The binder covers a stretch of β-sheet and neighboring loops on its target, a prophage protein. Arginines, a lysine and polar side chains share this surface with valine, methionine and tyrosine.

The target sequence is: MRFMPSEDDAKVLLQEMKDAAINDFDMPEGKERNKGFDVTGRQSASQFRISMYRGMVDFEKHSINAMLKEGNVVLMRLCVGAGRRHSNHDGTIVDGSHLHIYKEGYGDHYAYPVDIQSPDFINDTLLLLGRFNVVSKPHLHDGMMP

The starting design, a 77-residue minibinder, is: EITIIVTDDSYPFDYITENLKDILEDLGLSATVYMETKDGTDRYTIITDNGTSIVDITDDMDYDTIFNKFDEALKEQ

Folding the sequences together gives this model.
Amino acid sequence: MRFMPSEDDAKVLLQEMKDAAINDFDMPEGKERNKGFDVTGRQSASQFRISMYRGMVDFEKHSINAMLKEGNVVLMRLCVGAGRRHSNHDGTIVDGSHLHIYKEGYGDHYAYPVDIQSPDFINDTLLLLGRFNVVSKPHLHDGMMP
Amino acid sequence: EITIIVTDDSYPFDYITENLKDILEDLGLSATVYMETKDGTDRYTIITDNGTSIVDITDDMDYDTIFNKFDEALKEQ
């Protein structure tokens, strides 16, 4: 059974200021599925990992994940792609890009619509980092692509 | 076309199943995937035109391990 933080504990983890452990980061290519970097929470001192994926077939499809390393708990996940579709447990359907936010009892299942009109892997990663309150961000490089 | 069938209602971890879907899509595979949770083990049965794989995931595995197990299992088909 995976560790499941309470709703109140998850709010602290989601909202606290965080600092990235590195200054520079090379964005993944399609086969680098879980490439990422660590961040540390200023309030809780918790260790988090930011990881991301870019689609090999649809280059505008990508996702960025923020997790608490203790228990491998996904706290926030941005899923970008016009062809994406998600059905929440309450019957709500979210077409296109969406943002999962941890809910006690539901993990990373519940998602909200997000308006991403011009998908961009670096900018969307920065969007996730902003939503996750990473205040000290690495410089993101797309150095593997011309 | 990828269909994922969860055979119980106690499993809220969409991150694993969405990544498996992404892996299958990147390989150009159609698949039927069954997932059953029993005694702390999540058993994935992945059926493609290339064969059938069974991958067992436990809650002590990090996601690098999990996704590598999916990749390895699909290559072994």

All structures and binding outcomes here are computed rather than measured. Each mutant is built on, and compared with, the best binder so far, called the parent sequence.

At the start, the binder's first helix lays Y15 against target N65, V74 and R77. Its acidic residues form salt bridges: E18 with target R77, D22 and E25 with target K61, and D26 with target R33. From the second helix, binder Y63 rests on target M67, N72 and V74.

With E18->F + D64->P, the binder's predicted hold on the target loosens sharply. Phenylalanine cannot keep the salt bridge to target R77, while proline gives up the aspartate's hydrogen bond to target N34 and constrains the backbone. The mutant cannot be placed reliably on the target, so either explanation is only an inference.

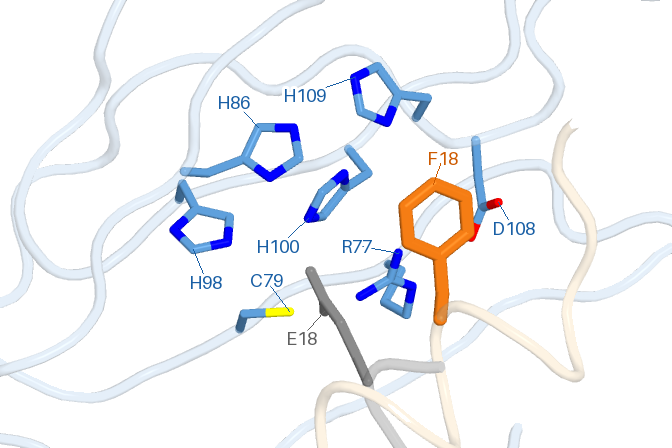
E18->F is shown near target R77, H100 and D108, with the old side chain gray, the new one orange and target residues blue. Each close-up shows one of several predicted models, with close polar atoms joined by dashes; a bond that most other predictions lack is treated as absent in the text.

By the model's reckoning, I23->V + D59->K + Y63->D is a far weaker binder than the parent sequence. No dependable pose emerges. Valine shortens a side chain that touched target R33, lysine brings positive charge toward target R2, and aspartate replaces the ring lying on target M67 and V74, a greasy patch that probably suits a charge poorly.

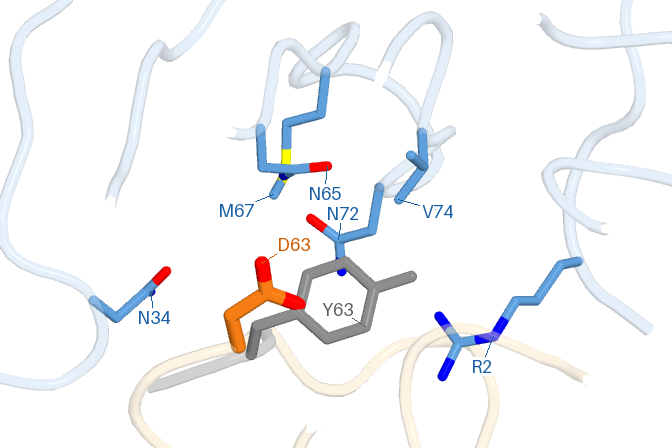
Y63->D is laid onto the parent's pose, near target M67, N72 and V74.

The mutant D62->E + F67->L gives a loss of predicted affinity. Binder D62 only grazes target N72, as binder F67 does target N34, and the mutant's placement is uncertain. These faint contacts do not explain the result.

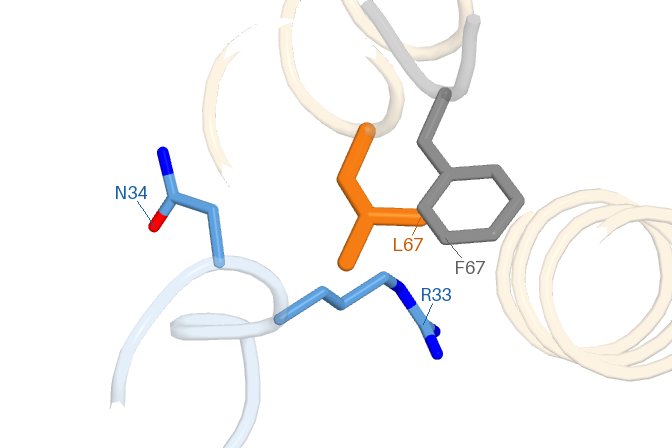
F67->L is shown with target R33 and N34.

Once Y15->F + D26->E + Y63->D is introduced, the binder is predicted to bind far more loosely. Without a trustworthy pose, we can only reason from the parent. Binder position 15 loses the hydroxyl that can bond to target N34, a longer acid at 26 may fit poorly among target R33, Y53 and M56, and position 63 again loses its ring.

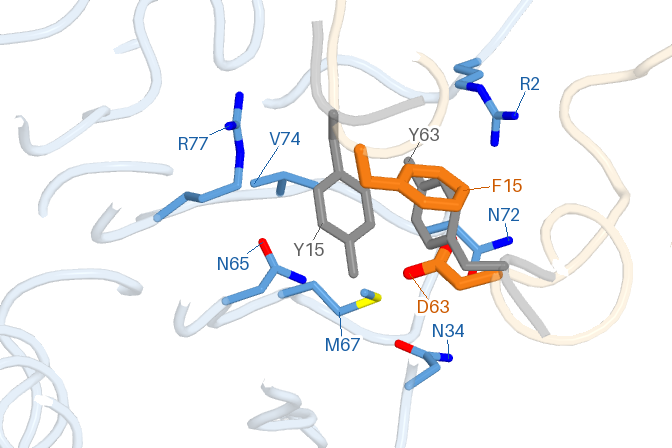
Y63->D and Y15->F are laid onto the parent's pose, near target N34, M67, V74 and R77.

With F13->N + D59->K, the modelled grip weakens greatly. Both original residues lie against target R2, and binder D59 also hydrogen-bonds to the backbone of target M1. Repulsion between lysine and arginine is plausible, as is lost aromatic packing, but there is no reliable structure to check.

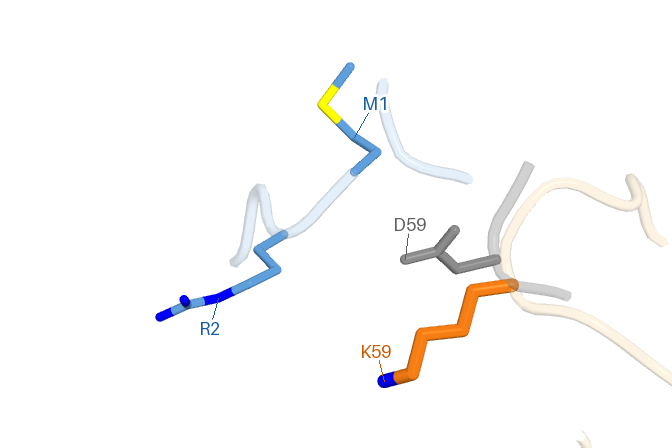
D59->K is shown with target M1 and R2.

The model rates D22->L + D64->T a weaker binder than the parent sequence. Leucine cannot form the salt bridge to target K61, and threonine may not reproduce the hydrogen bond to target N34. The new contacts are uncertain, so either change could be responsible.

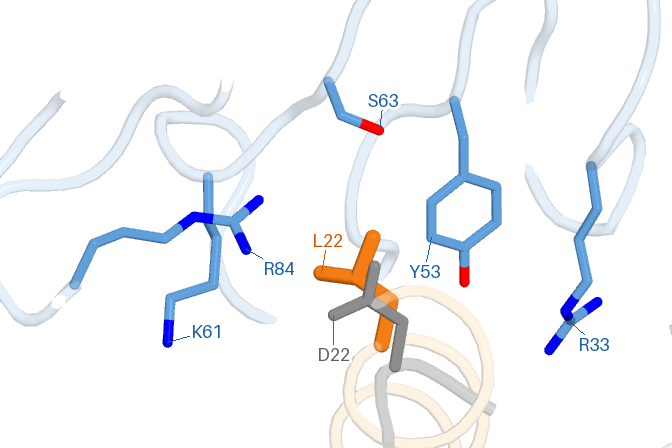
D22->L is shown near target Y53, K61 and R84.

The mutant D14->S + E18->D + Y63->F brings a gain in predicted affinity and becomes the parent sequence. Binder S14 trades a hydrogen bond to target H109 for bonds to target R77 and D108; a neutral hydroxyl plausibly suits that acidic neighbor better than aspartate does. Binder D18 keeps the salt bridge to target R77. Binder F63 still covers target M67, N72 and V74, without tyrosine's bond to the N72 backbone, suggesting that the ring matters more than the hydroxyl. Binder F13 also gains packing against target V73, V74 and G107. The credit belongs to the three mutations together.

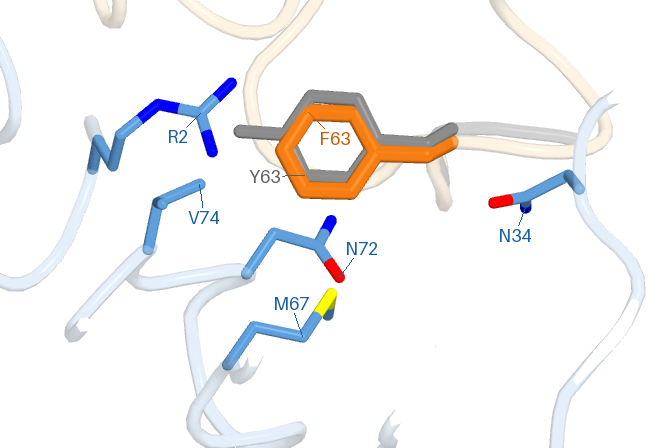
Y63->F is shown with target M67, N72 and V74.

Once Y15->E + D59->F is introduced, the binder is expected to bind more loosely. Binder E15 forms a salt bridge with target R77 and a hydrogen bond to target N65, but lacks tyrosine's bonds to target N34 and S51. Binder F59 lets go of target M1 and R2. The new charge pair apparently cannot repay these losses.

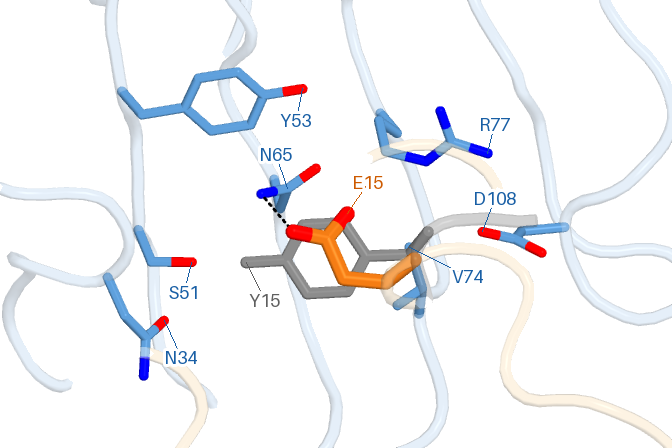
Y15->E is shown among target N34, S51, N65 and R77.

With Y15->K + D22->Q + I23->Y + D62->N, the predicted hold slackens greatly. No pose is dependable, but the mutant removes two acids, including the one paired with target K61, and puts lysine where tyrosine met target R77. That shift in charge probably suits these basic residues poorly, and the extra bulk beside target R33 may add to the cost.

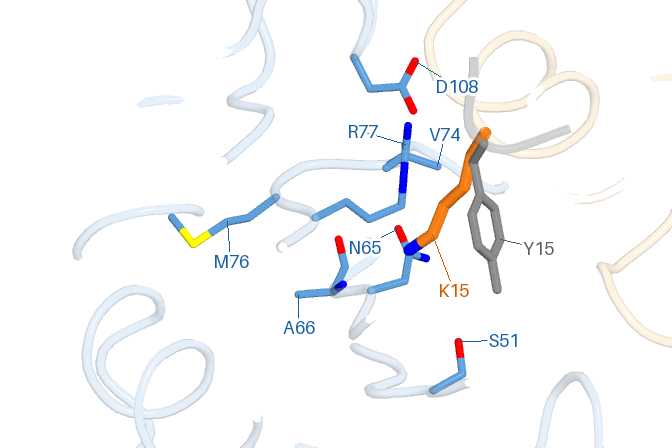
Y15->K is laid onto the parent's pose, near target N65, V74, R77 and D108.

By the model's reckoning, F13->M + Y15->F + D64->M binds more weakly than the parent sequence. Binder M13 only brushes a surface where phenylalanine packed broadly, including target V73, V74 and G107. Binder F15 stays seated but cannot hydrogen-bond to target N34 and S51, and binder M64 touches N34 without bonding to it. Both packing and polar contacts suffer, and their effects cannot be separated.

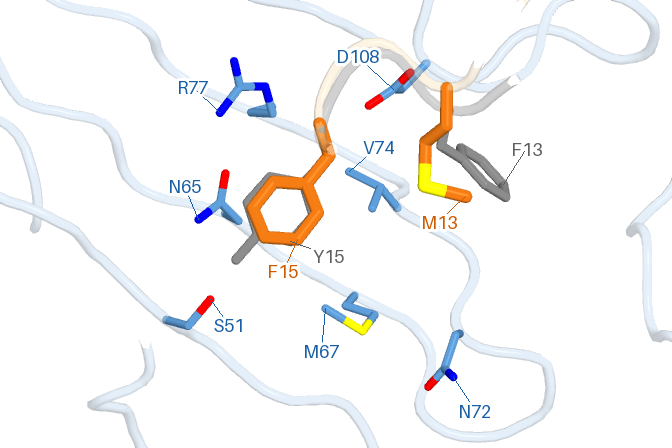
Y15->F and F13->M are shown with target N65, V74, R77 and D108.

The mutant L27->Y + L29->Y leaves predicted affinity about level and is not kept. Neither position makes lasting contact with the target before or after, which is consistent with so little change.

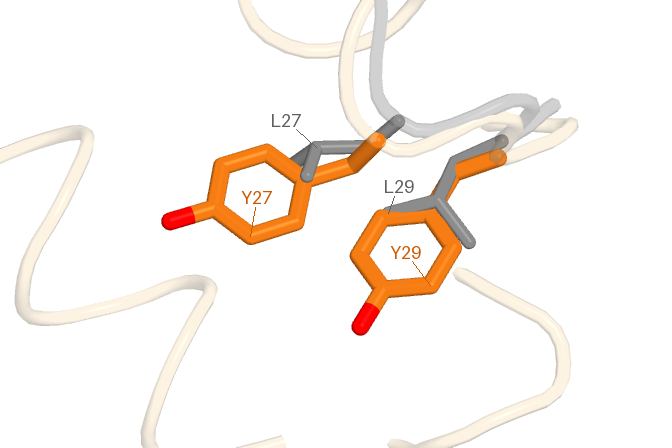
L27->Y and L29->Y are shown with no target residue close enough to draw.

Once D18->W + D59->Y is introduced, the binder is predicted to bind much as before, and the parent sequence stays. In a shifted pose, tryptophan replaces the salt bridge with packing against target R77, H100 and D108 and a hydrogen bond to D108. Binder Y59 loses touch with target M1 and R2. Gains may offset losses here, and neither acid appears indispensable.

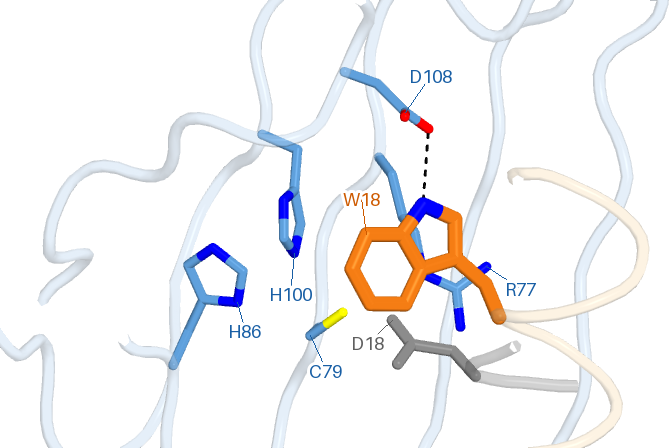
D18->W is shown with target R77, H100 and D108.

With Y15->L + D64->H, the computed hold loosens. Leucine still reaches target V74 and R77, but loses the packing against target N65 and the bonds to target N34 and S51. Histidine merely skims N34, where aspartate bonded to it. Hydrophobicity alone may not be enough at binder position 15.

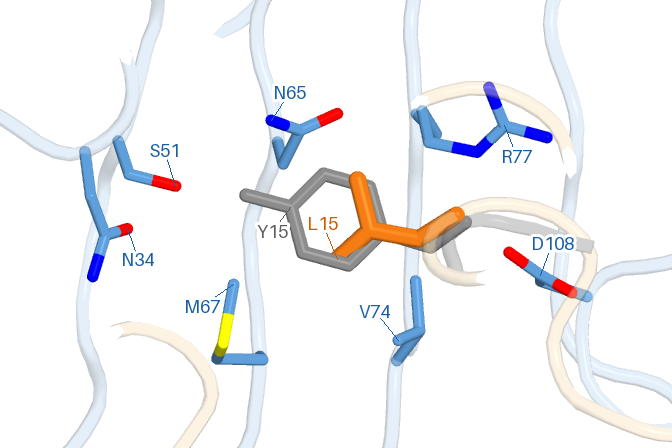
Y15->L is shown among target N34, S51, N65, V74 and R77.

The model rates F13->Y + N19->M + G28->K + E76->K a stronger binder, and it becomes the parent sequence. The pose shifts: binder Y13 leaves phenylalanine's patch for target H109, binder K28 reaches target V57, and the faint contact at binder position 19 moves from target R33 to Y53. Binder K76 stays off the interface. Meanwhile binder D22 gains a hydrogen bond to target Y53 and a salt bridge with target R84, and binder Y15 exchanges its bonds to target N34 and S51 for packing against target M67. The benefit may come from this overall reseating.

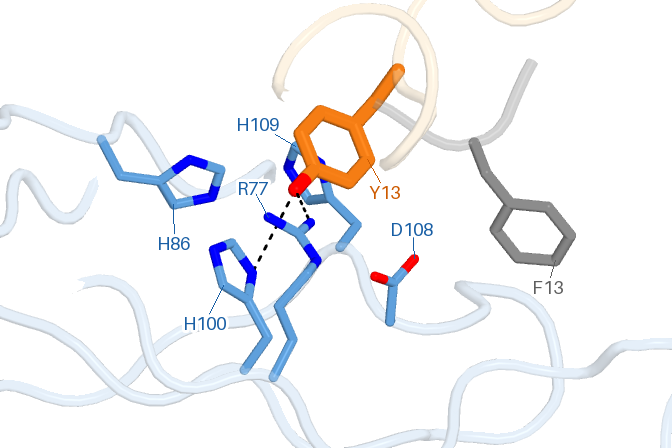
F13->Y is shown near target H100, D108 and H109, with the earlier binder laid onto the mutant's pose.

The mutant L27->Y + D59->E yields a gain in predicted affinity and is carried forward. Binder Y27 now lies against target M56, although tyrosine here found no partner in the earlier pose. Binder E59 keeps its backbone bond to target N72 and adds packing against target R2 and a hydrogen bond to that residue's backbone. Glutamate's extra methylene plausibly supplies the reach, though either mutation could account for the gain.

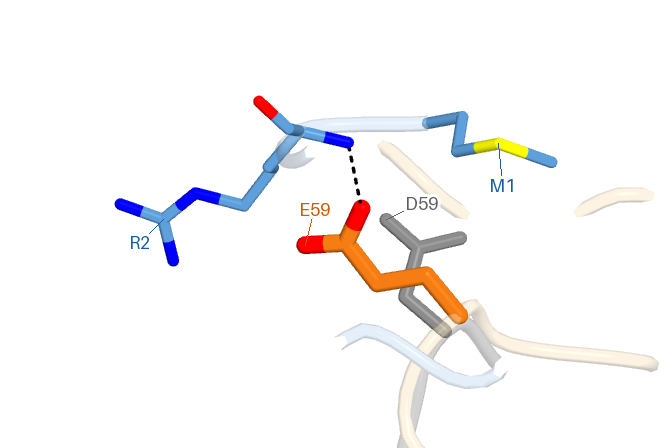
D59->E is shown with target M1 and R2.

Once D22->L + E59->D + F67->G + D71->P is introduced, the binder is expected to bind more loosely. Leucine fits against target Y53, K61 and R84 but forfeits the hydrogen bond and salt bridges, and the shorter binder D59 scarcely reaches target R2. Glycine removes a ring that by now rests on target R33, N34 and Y53, while proline ends a salt bridge with R33. Both may also destabilize the binder's second helix.

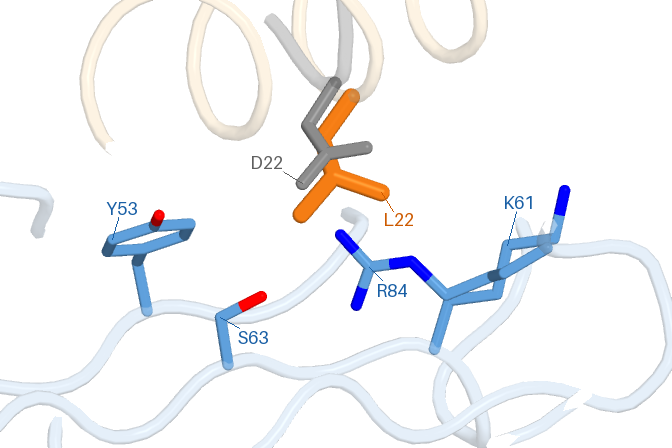
D22->L is shown with target Y53, K61, S63 and R84.

With D62->W + D71->Q, the predicted grip weakens. Tryptophan finds target K69, where aspartate only grazed target M67 and N72, but neutral glutamine gives up the salt bridge with target R33. The lost charge pair may outweigh the added packing.

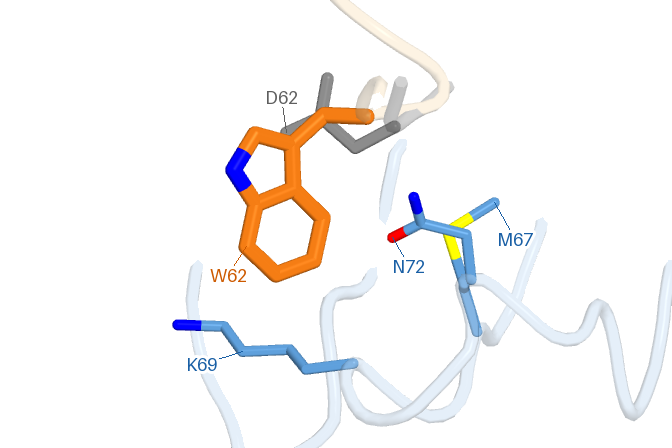
D62->W is shown with target M67, K69 and N72.

By the model's reckoning, D9->N + T37->R is a stronger binder than the parent sequence, and it is kept. Neither binder position, 9 in a loop or 37 in a strand, has a steady partner on the target before or after. The contacts do not explain this gain.

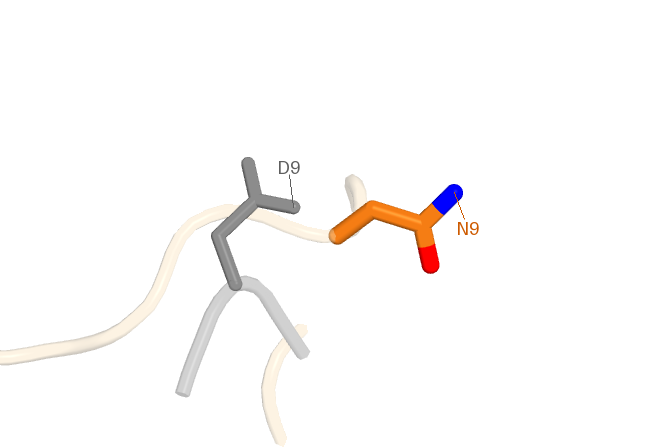
D9->N is shown with the earlier binder laid onto the mutant's pose and no target residue close enough to draw.

This mutant is the best design overall, with a confidently modelled interface and far better predicted binding than the start. It carries D9->N + F13->Y + D14->S + E18->D + N19->M + L27->Y + G28->K + T37->R + D59->E + Y63->F + E76->K.

Its sequence is: EITIIVTDNSYPYSYITDMLKDILEDYKLSATVYMERKDGTDRYTIITDNGTSIVDITEDMDFDTIFNKFDEALKKQ

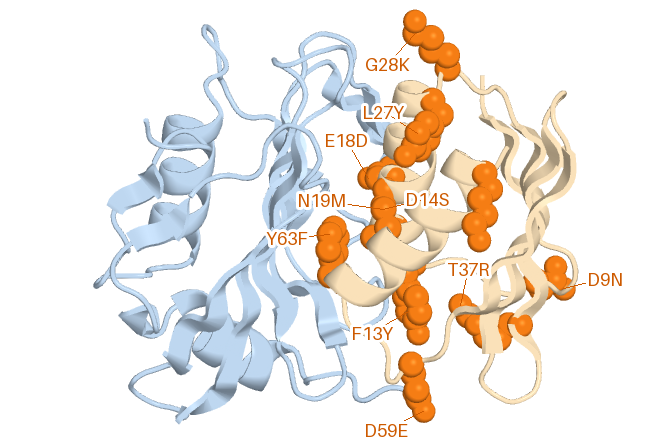
The whole final complex is shown with the target pale blue, the binder pale orange and side chains that differ from the start as orange spheres.

Against this target, the predictions favor an aromatic center surrounded by acids, although mutations always come in groups here and each position's role is inferred. In the final complex, binder Y15 rests on target M67, V74, R77 and D108, binder F63 on target S51, Y53, N65 and M67, and binder F67 on target R33, N34 and Y53.

Around these rings, binder D22 pairs with target K61 and R84, binder E25 with target K61, and binder D26 and D71 with target R33. Binder D64 pairs with target R49 and hydrogen-bonds to target N34 and S51. Target R77 is met by a small hydroxyl at binder position 14 and an acid at 18, where tryptophan also appears tolerated. At binder position 59, glutamate has the length to reach target R2.

The predictions disfavor mutants that replace binder Y15, remove the rings at 63 or 67, neutralize the acids at 22, 64 or 71, put lysine at 59, or introduce proline or glycine into the second helix. They favor keeping the three rings seated and giving the surrounding basic residues of the target acidic partners within reach.